Biochemist: The target is a helix-turn-helix protein from Alphaproteobacteria: MISIEQIRAARGLLGWSQTDLAEAAGRSLPTIKRLERESDDGSAVSEDVRDAVRAALEKAGVEFIPENGGGAGVRMRKRKR

The starting nanobody, numbered sequentially along its chain, is: EVQLVESGGGVVQPGRSLRLSCAASGFFIGANRMHWVRQAPGKGLEWIGNILLNGFARYNPSLKSLVTISRDDSTNTLYLQMNSLRAEDTAIYYCAKERGSTTPSGNIDYLDYWGKGTLVTVSS

Structure prediction before any mutation:
Amino acid sequence: MISIEQIRAARGLLGWSQTDLAEAAGRSLPTIKRLERESDDGSAVSEDVRDAVRAALEKAGVEFIPENGGGAGVRMRKRKR
Amino acid sequence: EVQLVESGGGVVQPGRSLRLSCAASGFFIGANRMHWVRQAPGKGLEWIGNILLNGFARYNPSLKSLVTISRDDSTNTLYLQMNSLRAEDTAIYYCAKERGSTTPSGNIDYLDYWGKGTLVTVSS
Repeated sequence: MISIEQIRAARGLLGWSQTDLAEAAGRSLPTIKRLERESDDGSAVSEDVRDAVRAALEKAGVEFIPENGGGAGVRMRKRKR
Repeated sequence: EVQLVESGGGVVQPGRSLRLSCAASGFFIGANRMHWVRQAPGKGLEWIGNILLNGFARYNPSLKSLVTISRDDSTNTLYLQMNSLRAEDTAIYYCAKERGSTTPSGNIDYLDYWGKGTLVTVSS
């Protein structure tokens, strides 16, 4: 399960606002704001929304890196030339 | 390096259809709003339409019935389908990438990278 911090970092890598993420994921801006709100960890938002957000970010070029001795992270996928 | 290369232009007869391509490199086309713009000889720039991050297209109302914009994320290519071409559709056709997160829809002042254009001449 990706964290709120990973989602915010991924948007930063892409140069996306929350409005951009909402558009890409096919969700409303309030839904994205709720997902990124610290108070409910995003798990109160349906798995469907979290999956759509992850898919949109990955499609746009983000790789999510799981915890593997270091903390979980994000990076841009290498683009072919 | 961000690069946009249009192709598919040429001389076509009135009433025919034409599909233009825009090959993008240096960025993921699906992560950016992409636009088509044209410029007829001696005229200003005319916005044709764009494709949003979710893949839906929006069009200049005056051209809506004549054009279709699509995107193939796997080949990183943008397309413009034009139907029922007329002499007044003669123009240089450009694809352009929208600037980051500061984007009013349809405003060409926010397009930061442009291709060199491809010329379409509609001639009887």

Structural biologist: Every structure and every shift in binding here comes from prediction, not measurement.

Biochemist: If the starting nanobody acquires F28I/P104S, which way does binding move?

Structural biologist: Downward, the prediction says. The binder loses an aromatic ring in CDR1 and a rigid proline in CDR3. Neither design has a reliable placement on the target, so contacts cannot explain the drop. The start remains the incumbent, the best design so far, on which the next variant is built.

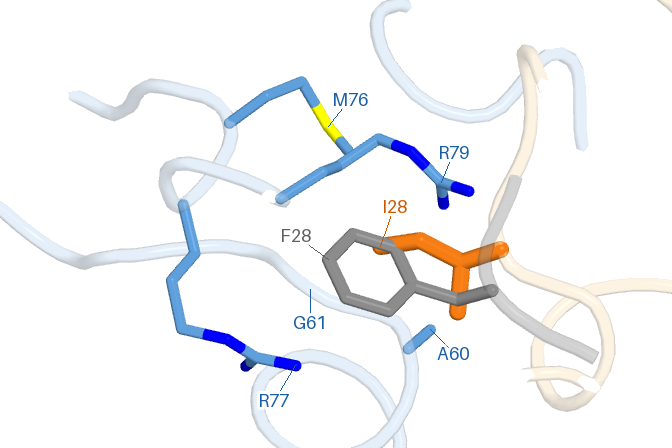
F28I near target Ala60, Gly61, Met76, Arg77 and Arg79, with the old side chain gray, the new one orange and target residues blue. Each close-up shows one of several predicted models, with close polar atoms joined by dashes; the text counts only contacts that most of the models share.

Biochemist: Choose one label for N54I: beneficial, detrimental or neutral.

Structural biologist: Detrimental, as modelled. A polar amide in CDR2 becomes a branched hydrocarbon. The position may prefer polarity, though the docking is too uncertain to identify a partner. The incumbent keeps Asn54.

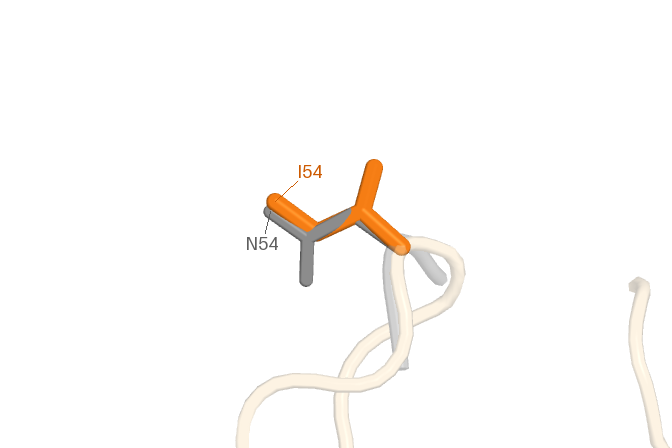
N54I in close-up, with the two binders superimposed.

Biochemist: Does A31F/N54M weaken binding?

Structural biologist: Yes, it is predicted to. Both substitutions add hydrophobic bulk, at 31 in CDR1 and 54 in CDR2. Without a trustworthy complex I cannot say what either touches, and neither is kept.

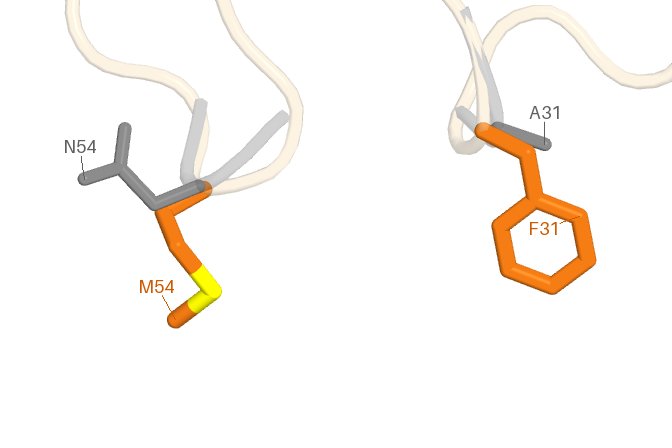
A31F and N54M, with the two binders superimposed.

Biochemist: Tell me what L53R/G100Y/S101N does to affinity for the target.

Structural biologist: It lowers predicted affinity. CDR2 trades a leucine for a positive charge, while CDR3 gains a ring and an amide. The binding geometry is still unresolved and the three effects cannot be separated. The incumbent stands.

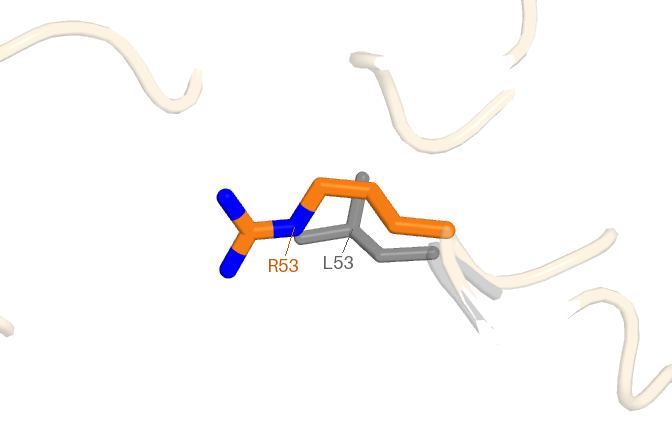
L53R in an overlay of the two binders.

Biochemist: After F28L, does the nanobody bind more or less avidly?

Structural biologist: Less avidly, by the prediction, so Phe28 stays. Leucine keeps this CDR1 position hydrophobic, which suggests that the ring's size or flat shape matters, although there are no dependable contacts to confirm it.

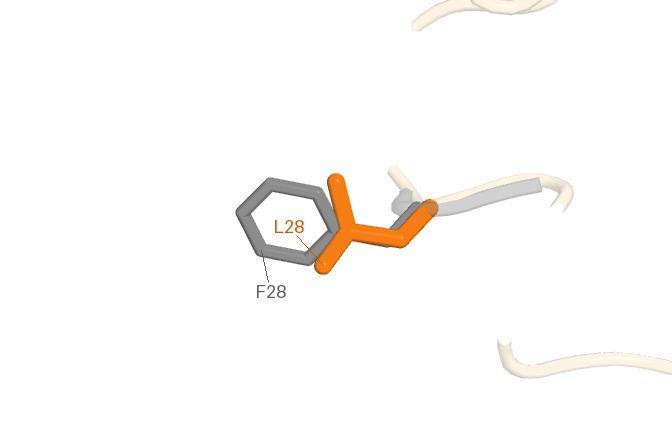
F28L in an overlay of the two binders.

Biochemist: Suppose the incumbent acquires R33K. Where does binding go?

Structural biologist: Most likely down, as computed. Lysine preserves the positive charge in CDR1 but lacks arginine's broad guanidinium group, which can donate more hydrogen bonds. That may be the difference, but neither design settles convincingly on the target. Arg33 stays.

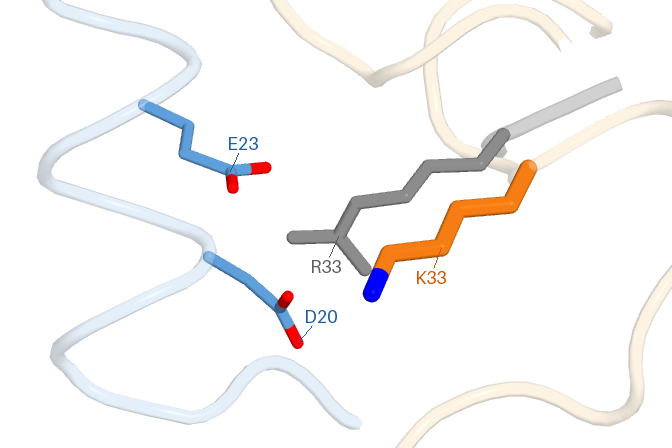
R33K with target Asp20 and Glu23.

Biochemist: Is I29V/P104G beneficial, detrimental or neutral?

Structural biologist: About neutral, in the prediction. Neither Val29 in CDR1 nor Gly104 in CDR3 touches the target consistently, which may be why a shorter side chain and a looser backbone are tolerated. The incumbent is unchanged.

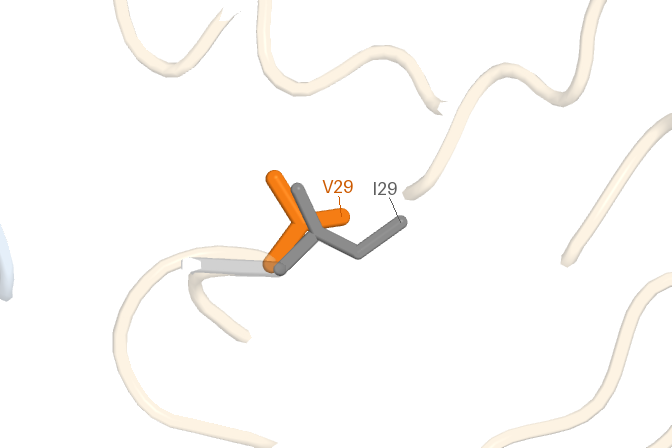
Close-up of the binder's I29V substitution.

Biochemist: Does R99K/G100P/S101N weaken binding?

Structural biologist: No, it strengthens predicted binding, and this variant becomes the incumbent. Unlike the start, it has a credible placement. In CDR3, Pro100 grazes target Leu14 and Gly15, Asn101 brushes target Gly15, Ser17 and Asp20, and Lys99 has no lasting contact. Proline may stiffen the loop in a useful shape, but no single substitution can take the credit.

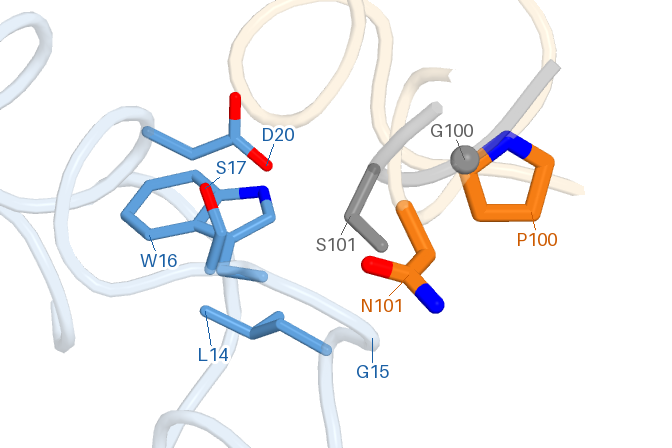
G100P and S101N beside target Leu14, Gly15, Trp16, Ser17 and Asp20.

Biochemist: What does F28H/L52E/N54Q do to affinity?

Structural biologist: It lowers computed affinity sharply. In the incumbent, Phe28 rests against target Ala60, Gly61, Met76, Arg77 and Arg79. In CDR2, Leu52 lies against target Glu23, and Asn54 against Glu23 and Ala24. The variant loses any clear placement and is dropped. Histidine is smaller and more polar than phenylalanine, and Glu52 would face another negative charge; either could contribute, as could the longer Gln54.

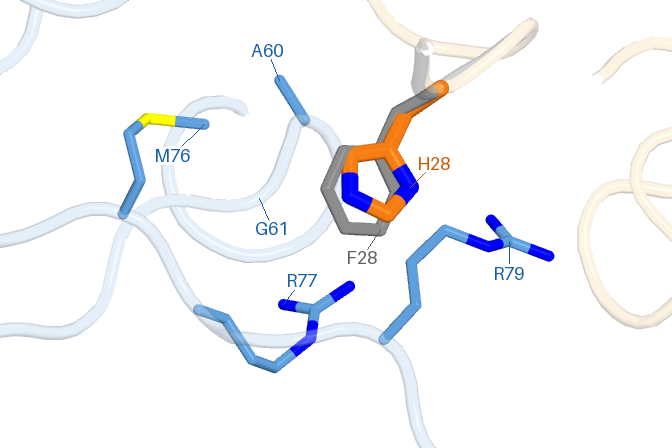
F28H in an overlay, with target Ala60, Gly61, Met76, Arg77 and Arg79.

Biochemist: After F27Y/K99R, is binding more or less avid?

Structural biologist: More avid, as modelled, and both substitutions carry forward. Tyr27 adds a hydroxyl in CDR1 but only skims target Arg79, as Phe27 does. Position 99 in CDR3 returns to arginine, still without a consistent partner on the target. The contacts do not explain this gain.

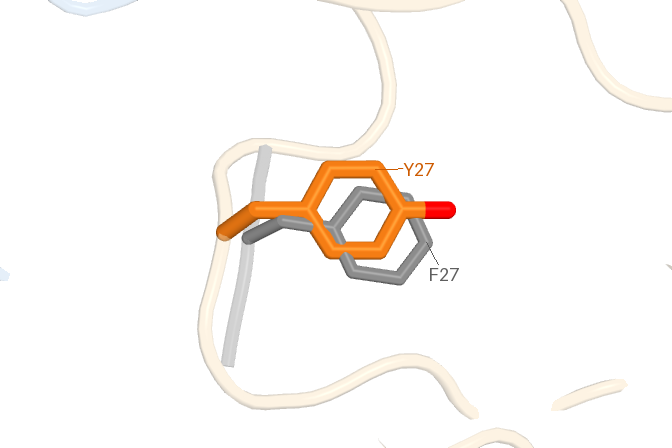
Close-up of the binder's F27Y substitution.

Biochemist: If the incumbent takes on F28I/T102S/S105D, which way does binding move?

Structural biologist: Steeply downward, in the prediction, so the incumbent holds. Thr102 and Ser105 in CDR3 have no stable target contacts to lose, whereas Phe28 covers the target patch around Ala60 and Arg77. The variant no longer docks reliably. I suspect the missing ring, since F28L alone also does worse, but the CDR3 substitutions may share the blame.

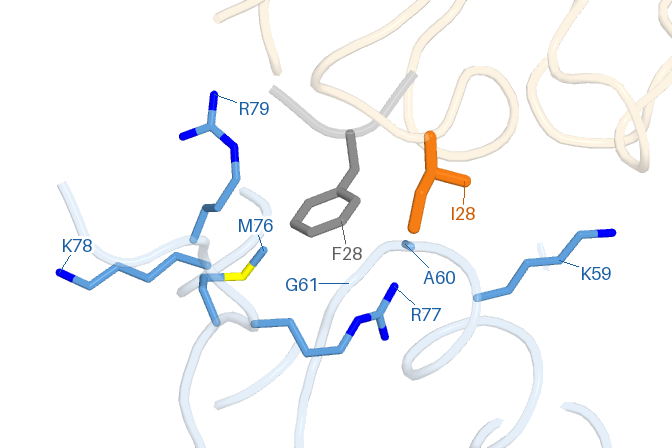
F28I with target Lys59 to Gly61 and Met76 to Arg79.

Biochemist: Pick a label for R33K on this incumbent: beneficial, detrimental or neutral.

Structural biologist: Strongly detrimental, as computed. Here the binder's Arg33 forms salt bridges with both Asp20 and Glu23, about a turn apart on a target helix. With lysine, the complex becomes uncertain. Charge alone appears insufficient: arginine's reach and forked tip probably let it span both carboxylates. Arg33 is retained.

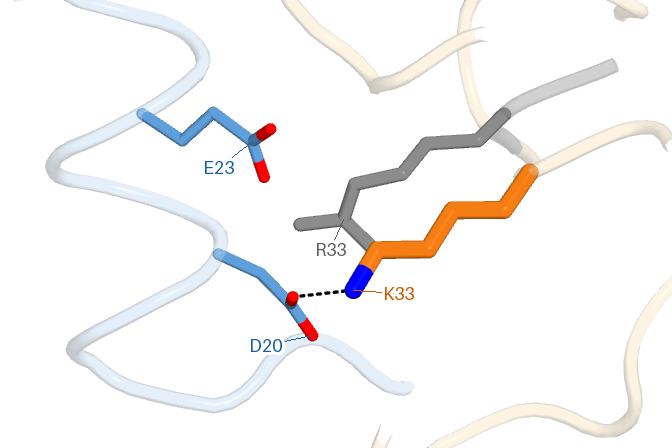
R33K beside target Asp20 and Glu23.

Biochemist: Does G30A weaken binding?

Structural biologist: No, it is predicted to strengthen it, and Ala30 joins the incumbent. Gly30 in CDR1 makes only glancing contact with target Trp16 and Ala60, while alanine sits against target Lys59. The added methyl group plausibly supplies a little packing surface, and may also restrain the loop.

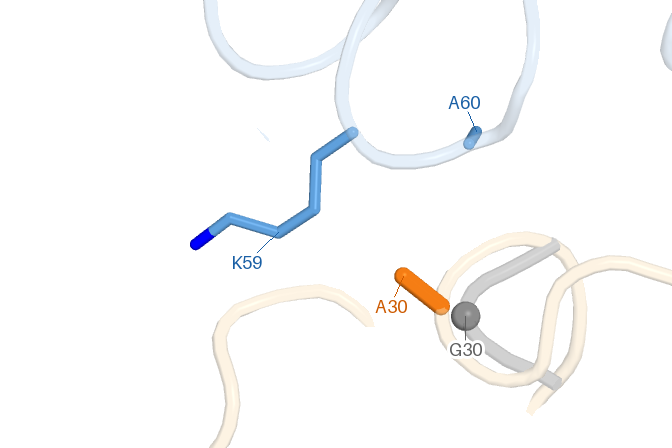
G30A with target Lys59 and Ala60.

Biochemist: Tell me what F28E/R33H/N101E does to affinity.

Structural biologist: It greatly lowers expected affinity. The variant gives up the Phe28 ring against target Ala60, Gly61 and Arg77, and replaces salt-bridging Arg33 with a shorter, mostly neutral histidine. It also puts an acid where Asn101 brushes target Asp20. Any of these could explain why no convincing complex remains, and none is kept.

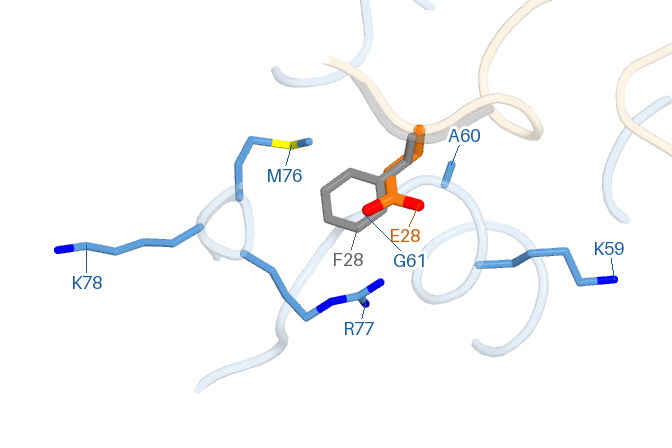
F28E in an overlay, with target Lys59 to Gly61 and Met76 to Lys78.

Biochemist: After L53F, does the nanobody hold the target more or less avidly?

Structural biologist: Much less avidly, by the prediction. Yet both versions of this CDR2 residue nestle against target Trp16, Asp20, Glu23 and Ala24, with a backbone hydrogen bond to Glu23, so the contacts do not account for the loss. Perhaps the larger, rigid ring fits that surface less comfortably. Leu53 stays.

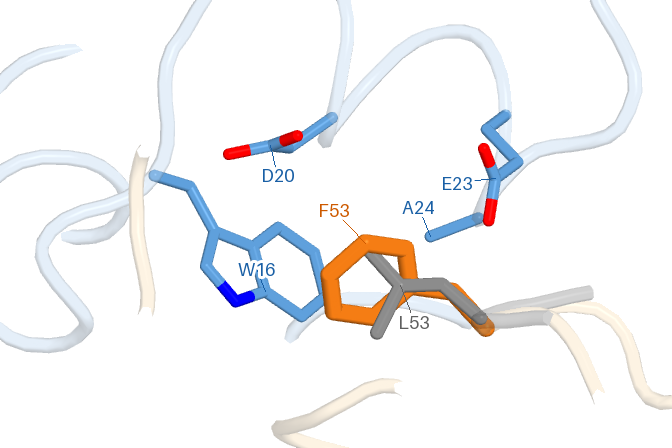
L53F with target Trp16, Asp20, Glu23 and Ala24.

Biochemist: Imagine the incumbent with G26L/N54D. Which direction does binding take?

Structural biologist: Far downward, as modelled, and the incumbent stays. The binder's Gly26 in CDR1 has no regular target contact, but Asn54 leans on target Glu23 and Ala24 and hydrogen-bonds to the Glu23 backbone. The variant's placement is unclear. Aspartate would remove the amide donor and bring negative charge to an acidic patch, though Leu26 might also distort its own loop.

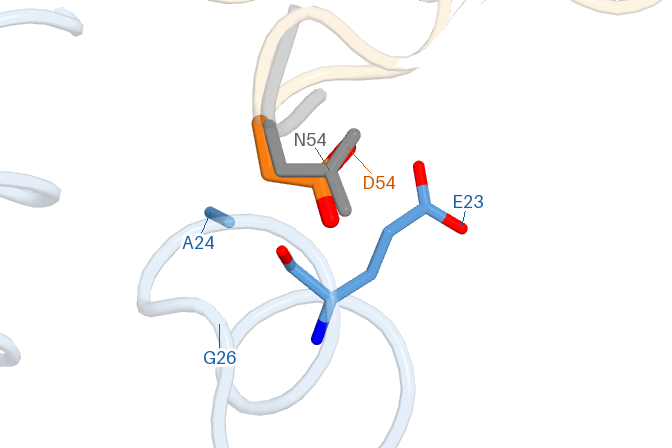
N54D in an overlay, with the target's Glu23, Ala24 and Gly26.

Biochemist: Which label fits N101G/T103G: beneficial, detrimental or neutral?

Structural biologist: Beneficial, in the prediction, making this the new incumbent. In CDR3, Asn101's light contacts with target Gly15, Ser17 and Asp20 give way to a backbone hydrogen bond from Gly101 to Asp20. Gly103 just reaches that aspartate, whereas Thr103 has no persistent contact. Removing side chains may let the backbone approach more closely, though the two effects are not separated.

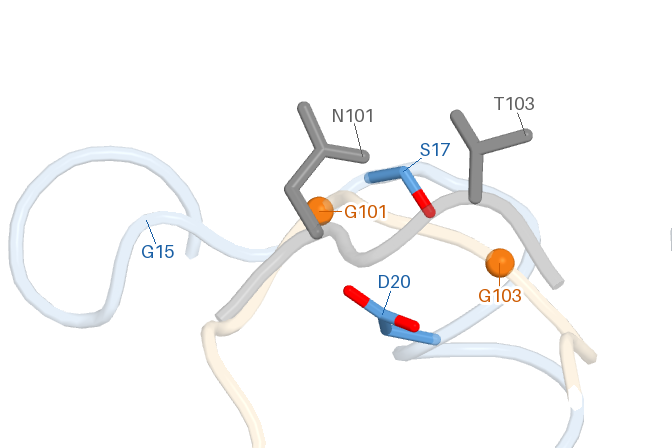
N101G and T103G with target Gly15, Ser17 and Asp20.

Biochemist: Which design comes out best overall?

Structural biologist: That one, which is predicted to bind far better than the start, with moderate confidence in its interface. It carries F27Y/G30A/G100P/S101G/T103G relative to the start: EVQLVESGGGVVQPGRSLRLSCAASGYFIAANRMHWVRQAPGKGLEWIGNILLNGFARYNPSLKSLVTISRDDSTNTLYLQMNSLRAEDTAIYYCAKERPGTGPSGNIDYLDYWGKGTLVTVSS

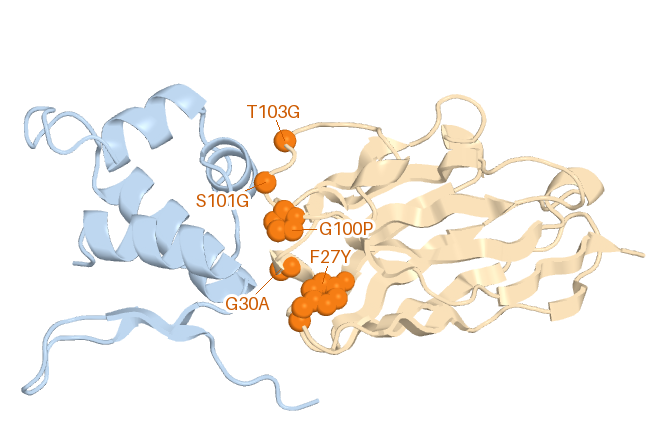
The whole final complex, with the target pale blue, the binder pale orange and side chains that differ from the start as orange spheres.

Biochemist: So what does this target want from a binder?

Structural biologist: The predictions favor engaging two patches. At the acidic one, binder Arg33 bridges target Asp20 and Glu23, and lysine is a poor replacement. Beside it, binder Leu52, Leu53 and Asn54 cover the helix around target Glu23. Single substitutions favor leucine over phenylalanine at 53 and asparagine over isoleucine at 54.

At the other patch, they favor an aromatic Phe28 against target Ala60, Gly61, Arg77 and Arg79, and a small Ala30 against target Lys59. Binder Ala31 adds a backbone hydrogen bond to target Trp16, and framework Asn76 hydrogen-bonds to target Arg79, though neither is tested alone. In CDR3, they favor Pro100 against target Gly15 and glycines at 101 and 103 near target Asp20, on the evidence of combined substitutions.

They argue against losing the Phe28 ring or the Arg33 guanidinium, and against enlarging Leu53. More tentatively, because these only appear alongside other substitutions, they disfavor acids at binder positions 52, 54 and 101, which would face the target's own carboxylates.